# Nanobody design against a CdiI domain protein

A tryptophan beside a phenylalanine in a loop is the landmark of this site on the CdiI immunity protein domain-containing protein of Methylocystis bryophila. The site also takes in a second loop and neighboring helices.

Target sequence: MHTPKEFVTLCRWFHQDCFWGHETGEQAVEAAISNANLSAAELKVVSAYLDELLSGQYKDEQLERIWRKSGAGVSILTEDEGNAAGFLRGLRSMIDDLTRPSAH

Starting nanobody: QVQLQESGGGLVQAGGSLRLSCAASGSISSFLGVGWYRQAPGKQRELVAVIYEGGTHYADSVKGRFTISRDNAKNTVYLQMDSLRPEDTAVYYCNAISIRDLVDFYWGQGTQVTVSS

Modelled complex:
Amino acid sequence: MHTPKEFVTLCRWFHQDCFWGHETGEQAVEAAISNANLSAAELKVVSAYLDELLSGQYKDEQLERIWRKSGAGVSILTEDEGNAAGFLRGLRSMIDDLTRPSAH
Amino acid sequence: QVQLQESGGGLVQAGGSLRLSCAASGSISSFLGVGWYRQAPGKQRELVAVIYEGGTHYADSVKGRFTISRDNAKNTVYLQMDSLRPEDTAVYYCNAISIRDLVDFYWGQGTQVTVSS
Repeated sequence: MHTPKEFVTLCRWFHQDCFWGHETGEQAVEAAISNANLSAAELKVVSAYLDELLSGQYKDEQLERIWRKSGAGVSILTEDEGNAAGFLRGLRSMIDDLTRPSAH
Repeated sequence: QVQLQESGGGLVQAGGSLRLSCAASGSISSFLGVGWYRQAPGKQRELVAVIYEGGTHYADSVKGRFTISRDNAKNTVYLQMDSLRPEDTAVYYCNAISIRDLVDFYWGQGTQVTVSS
């Protein structure tokens, strides 16, 4: 699998400390996405890659490995099965909301 | 729903020590990490220390003086604070992070630490 550079750019903003200093997890993730400074087109590349990761072909440990190898400094692997995929689904949802055409 | 309760704050002279505790209620079977923040009067809340599966992290201002640790059997995280200074005076908050559909943050009510000269 070839990891897009846009995904690597985003993952680098998930530092070990990326969740700290915020009042909610959504704010922390929004800050990381904003800091990556990706265009709408680049965010769509990331969303398409997340669709591939979430196809059902990867276990949580494999998702964690890809996440960390892509530059993320924080783990998304927990004791509960499916939580790494759950995090990535939430990330995809936030990215999709940011690239959704305005309601008009 | 997880609730966090801080304890162990109080008044201490400069150079002294305190140990803060953050006890979780409910299930904490899969926290991503737990941190301690502090907020002095008129200042923004700032990170002090965090413990997670892969290690620990400390703010520069507390490195070498504060130690964060975890007792999973008791669902409790500790902040050992040594060589306390007046500038450490603040309300200290426990914060926990869990993963489910994204990231859930939980906050305690805070415990006051006052360091006198």

The structures and every rise or fall in binding are computed, with no measurement to confirm them. Numbering is sequential along each chain and follows no antibody scheme. All replacements are in the nanobody, and each candidate is built on and compared with the running best, initially the starting design.

## CDR1 and CDR3 around the target's phenylalanines

The first candidate changes Leu32 to Pro in CDR1, and computed binding holds level. Leucine rests against target Phe19, whereas proline finds no steady partner, so that contact seems dispensable here. The starting design remains the running best.

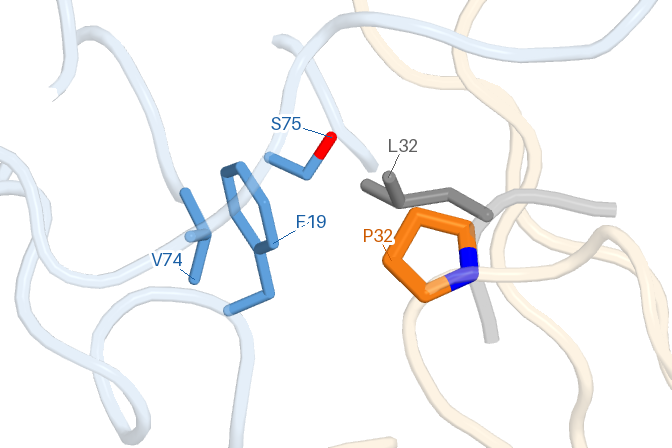
Leu32 to Pro near target Phe19, Val74 and Ser75, with the old side chain gray, the new one orange and target residues blue. In every panel, a dashed line is a polar contact in that particular model; the text counts only contacts that most of the models share.

With Ile99 to Asn in CDR3, computed binding goes down. Isoleucine lies against target Thr78, Asn83 and Phe87, and its backbone hydrogen-bonds to Asn83. Asparagine keeps only Phe87 and bonds to the backbone of target Ile76. A polar amide probably suits this partly hydrophobic spot less well, and Ile99 stays.

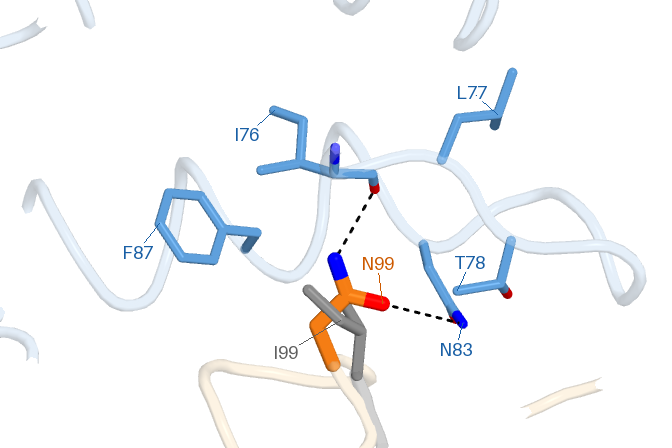
Ile99 to Asn, with target Ile76, Thr78, Asn83 and Phe87.

Leu32 to Val, paired with Thr56 to Leu in CDR2, sends computed binding up. The shorter valine leaves target Phe19 and only grazes Ser75 and Thr78, while position 56 has no steady contact in either form. Elsewhere, binder Glu53 gains a salt bridge to target Arg68 and a hydrogen bond to the Ser75 backbone. The benefit may be indirect, and neither replacement can be credited alone. This candidate becomes the running best.

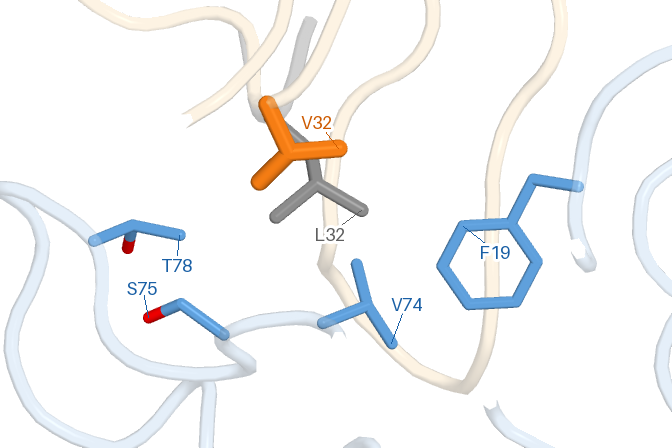
Leu32 to Val, with target Phe19, Ser75 and Thr78.

The next candidate combines Val32 to Ile and Gly33 to Ser in CDR1 with Leu102 to Trp in CDR3. Computed binding goes up. Isoleucine restores contact with target Phe19, and serine loses glycine's faint touch on target Trp20. Leu102 lies on a helical patch of target Glu26, Val29, Phe87, Gly90 and Met94. Tryptophan covers much the same surface, adds Leu91 and hydrogen-bonds to Glu26. A broad ring plausibly fits where glycine leaves room among hydrophobic side chains, though its share of the gain is not isolated. All three replacements are carried forward.

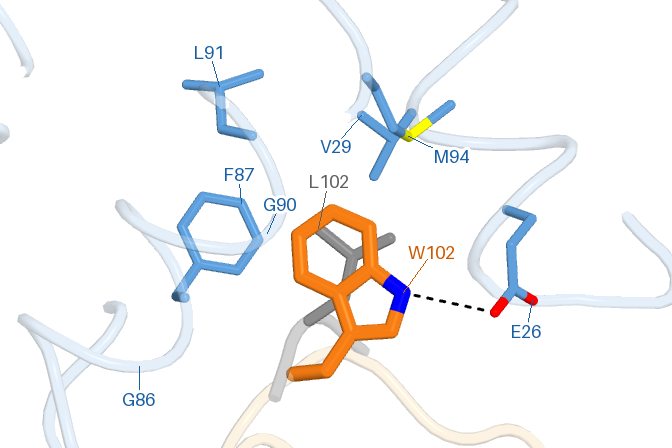
Leu102 to Trp, with target Glu26, Val29, Phe87, Gly90, Leu91 and Met94.

## CDR3 along the target's loops

Arg100 to Asp reverses a CDR3 charge and leaves computed binding about the same. Arginine forms a salt bridge with target Glu81 and a backbone hydrogen bond with Asn83. Aspartate loses both and puts like charges close together. The salt bridge apparently contributes little, perhaps because water screens it. The running best is unchanged.

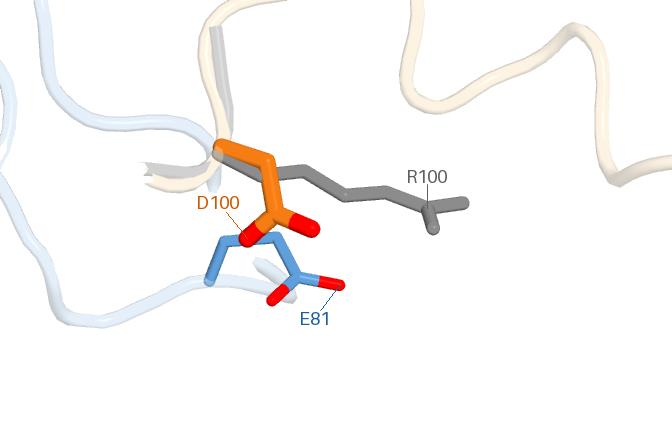
Arg100 to Asp beside target Glu81.

Computed binding is also steady for Ile97 to Met in CDR3. Both hydrophobic side chains lean on target Phe19, so methionine seems to do the same job. Ile97 stays.

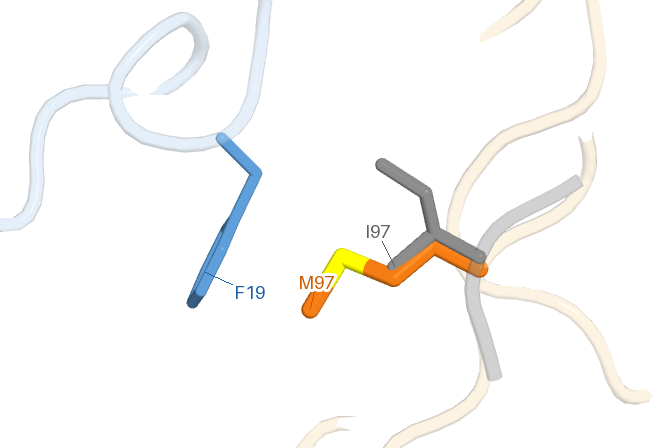
Ile97 to Met beside target Phe19.

When Tyr52 to Asn in CDR2 joins Phe105 to Asn in CDR3, computed binding goes down. Tyr52 covers target Gln16 and Trp20, while Asn52 hydrogen-bonds to Asp17. Phe105 spreads across target Phe19 and the stretch from His22 to Gly25, while Asn105 touches Thr24 and bonds to the Glu23 backbone. The new hydrogen bonds probably cannot repay the lost aromatic surface, although the loss cannot be divided between the positions. Both rings are retained.

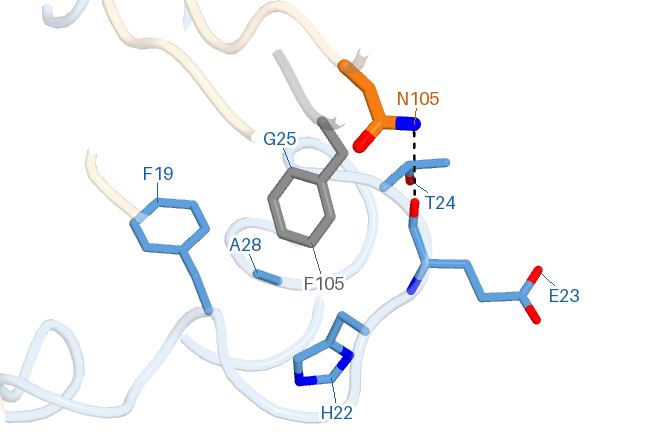
Phe105 to Asn, with target Phe19, His22, Glu23, Thr24 and Gly25.

Arg100 to Asn makes no real difference to computed binding. The neutral amide gives up the salt bridge and merely brushes target Glu81 and Asn83, again suggesting that charge matters little here. The running best keeps arginine.

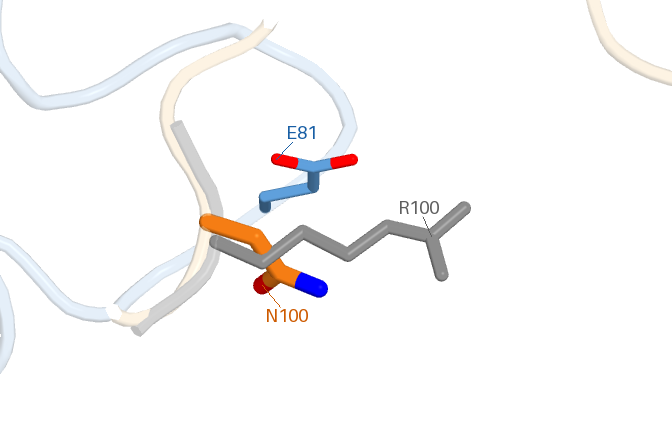
Arg100 to Asn beside target Glu81.

## The flanks of the binding loops

For Val34 to Met in CDR1, computed binding goes up. Neither side chain makes steady contact with the target, but binder Ser29 and Ser30 gain hydrogen bonds to target Asp80. Methionine may alter packing inside the nanobody and so reposition CDR1. This candidate is the new running best.

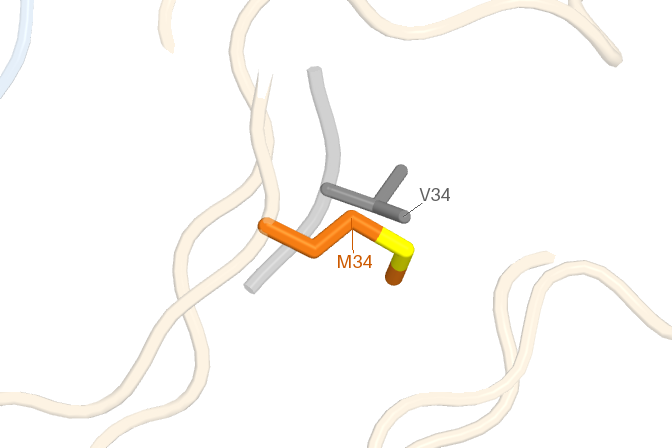
Val34 to Met, with no target residue close enough to be drawn.

Asp104 to Asn in CDR3 brings computed binding down. This position also has no steady target partner before or after. Binder Ser29 and Ser30 lose their backbone bonds to target Asp80, and framework Leu47 leaves target Trp20, but the contacts do not show why removing the charge has this effect. Asp104 stays.

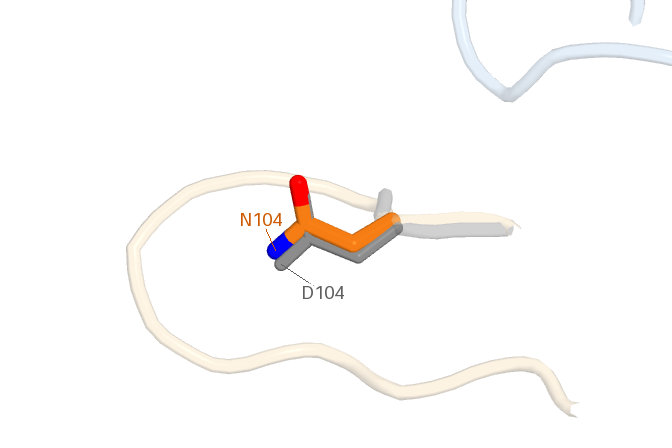
Asp104 to Asn, with no target residue close enough to be drawn.

Glu53 to Asp in CDR2, together with Asp101 to Gly in CDR3, leaves computed binding level. Position 53 now has no steady contact with either side chain. Gly101 loses aspartate's hydrogen bond to target Asn83 but keeps the backbone bond to Phe87, so the side-chain bond looks optional. The CDR1 backbone bonds to target Asp80 vanish here too, which makes them an incomplete explanation for the previous drop. Neither replacement is adopted.

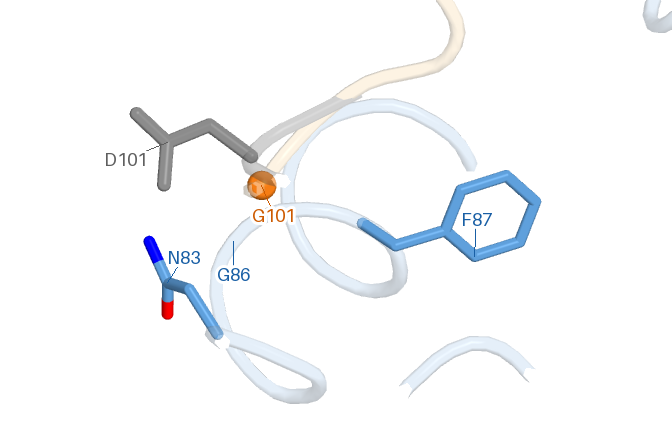
Asp101 to Gly, with target Asn83, Gly86 and Phe87.

## Contacts around target Trp20, Asp80 and Phe87

Computed binding hardly moves with Val50 to Ile in CDR2. Either branched side chain sits against target Trp20, while binder Ile97 loses its contact with that ring. The extra carbon offers no evident advantage, and Val50 stays.

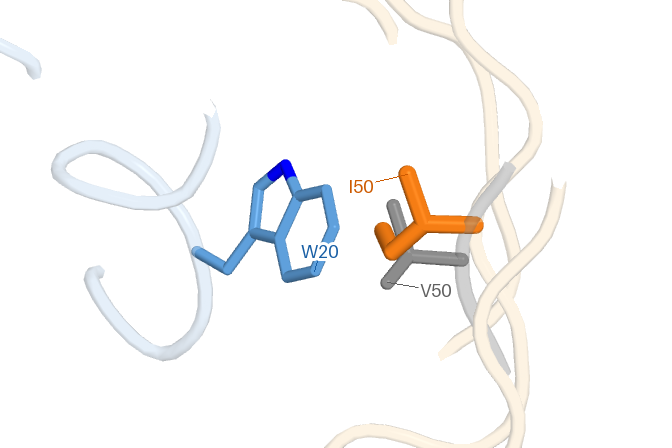
Val50 to Ile beside target Trp20.

A candidate with Ile28 to Val in CDR1 and Asp101 to Ile in CDR3 takes computed binding down. Position 28 loses a marginal contact with target Asp80. Ile101 keeps the backbone bond to target Phe87 and loses the bond to Asn83, just as glycine does. That loss alone is therefore an unlikely cause. A bulky hydrophobic group may be awkward here, or Val28 may be responsible. The running best stands.

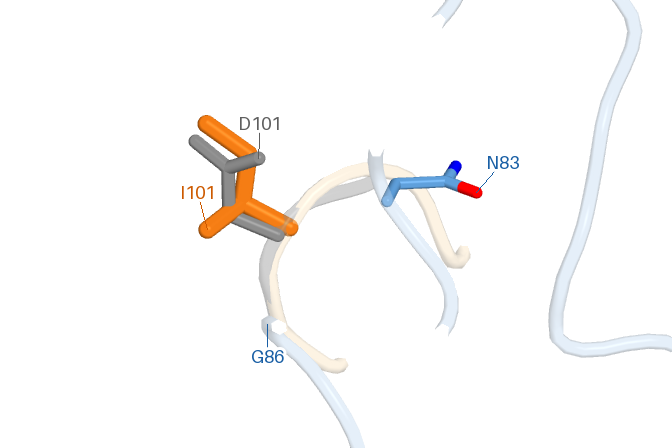
Asp101 to Ile, with target Asn83 and Gly86.

Changing Ser30 to Tyr in CDR1 makes computed binding go down. Serine touches target Asp80 and bonds to it through the backbone. Tyrosine also touches and bonds to Asp80, but neighboring binder Ser29 loses its hydrogen bonds there. The large ring may disturb the close approach of the loop, and Ser30 is kept.

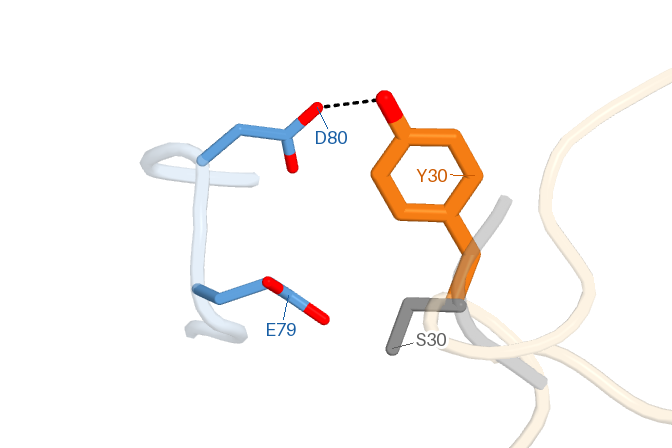
Ser30 to Tyr, with target Glu79 and Asp80.

Computed binding goes down with Ile99 to Phe and Asp101 to Ser, both in CDR3. In the running best, Ile99 touches target Phe19 and Ile76, and phenylalanine adds Ser75 and Phe87. Ser101 only skims target Asn83 and Gly86, losing the hydrogen bonds to Asn83 and the Phe87 backbone. The ring may push the loop out of position despite its wider contact, but either replacement could be the cause. Neither is carried forward.

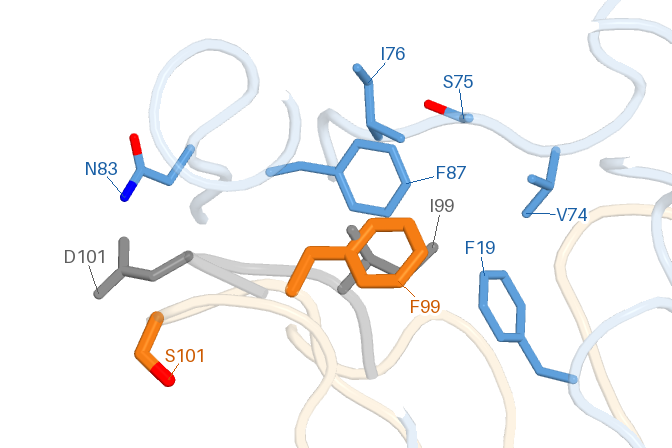
Ile99 to Phe and Asp101 to Ser, with target Phe19, Ser75, Ile76, Asn83 and Phe87.

Arg100 to Asp returns alongside Trp102 to Phe, and computed binding goes down. Asp100 loses arginine's backbone bond to target Asn83 and sits near the like charge of Asp80. Phe102 keeps most of the helical patch but no longer reaches target Leu91. Since Asp100 alone is neutral in an earlier design, the smaller ring is the likelier cause, though repulsion may also contribute here. The running best is retained.

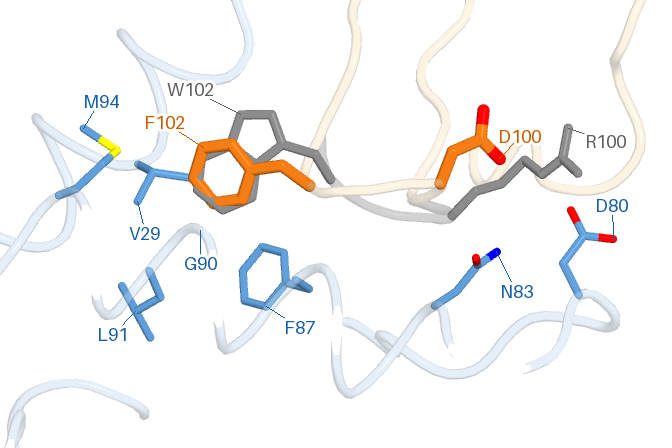
Trp102 to Phe and Arg100 to Asp, with target Val29, Asp80, Phe87, Leu91 and Met94.

Three CDR2 replacements, Glu53 to Asp, Leu56 to Thr and His57 to Tyr, leave computed binding much as it is. Positions 53 and 56 have no steady target contact before or after, and tyrosine takes over histidine's place against target Trp20. Either ring seems acceptable there, and the set is not adopted.

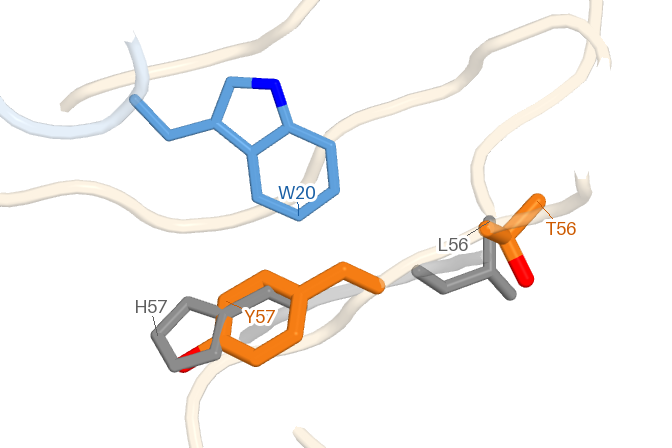
His57 to Tyr and Leu56 to Thr, with target Trp20.

## The whole interface

The best design overall is the Val34 to Met candidate, which differs from the start by Ile32, Ser33, Met34, Leu56 and Trp102. Its computed binding is far above that of the starting design, and its predicted interface is moderately confident.

Final nanobody: QVQLQESGGGLVQAGGSLRLSCAASGSISSFISMGWYRQAPGKQRELVAVIYEGGLHYADSVKGRFTISRDNAKNTVYLQMDSLRPEDTAVYYCNAISIRDWVDFYWGQGTQVTVSS

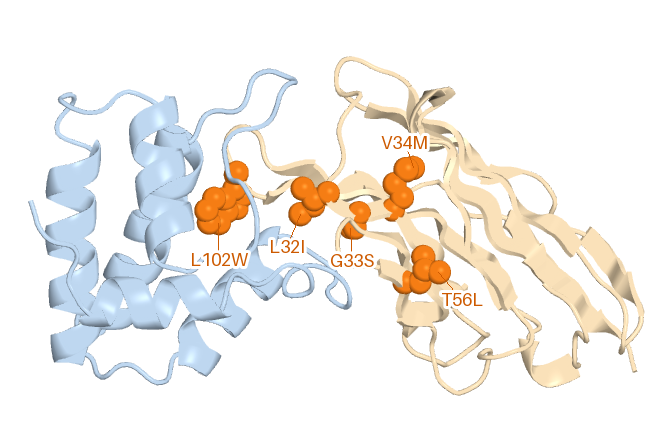
The final complex, with the target pale blue, the binder pale orange and side chains that differ from the start as orange spheres.

The predictions favor hydrophobic cover for target Phe19 and Trp20, supplied by binder Ile32, Leu47, Val50, Tyr52, His57, Ile97, Ile99 and Val103. They favor a broad ring at binder position 102, preferably tryptophan, over target Val29, Phe87, Gly90, Leu91 and Met94. Binder Phe105 lies along target His22 to Gly25, where framework Tyr37, Arg45 and Trp107 add polar contacts to Gly21 and Glu23, though these framework positions are untested.

Around that core, the predictions favor a small serine at binder position 30 facing target Asp80, methionine at 34 and aspartate at 104, even though the last two have no steady target contact. Positions 50, 57 and 97 tolerate similar side chains, and position 100 does not appear to need a positive charge. They argue against a polar amide at 99, a large ring at 30 and trading the rings at both 52 and 105 for asparagine. Phenylalanine at 99 and isoleucine or serine at 101 also warrant caution, although each is tested only alongside another replacement.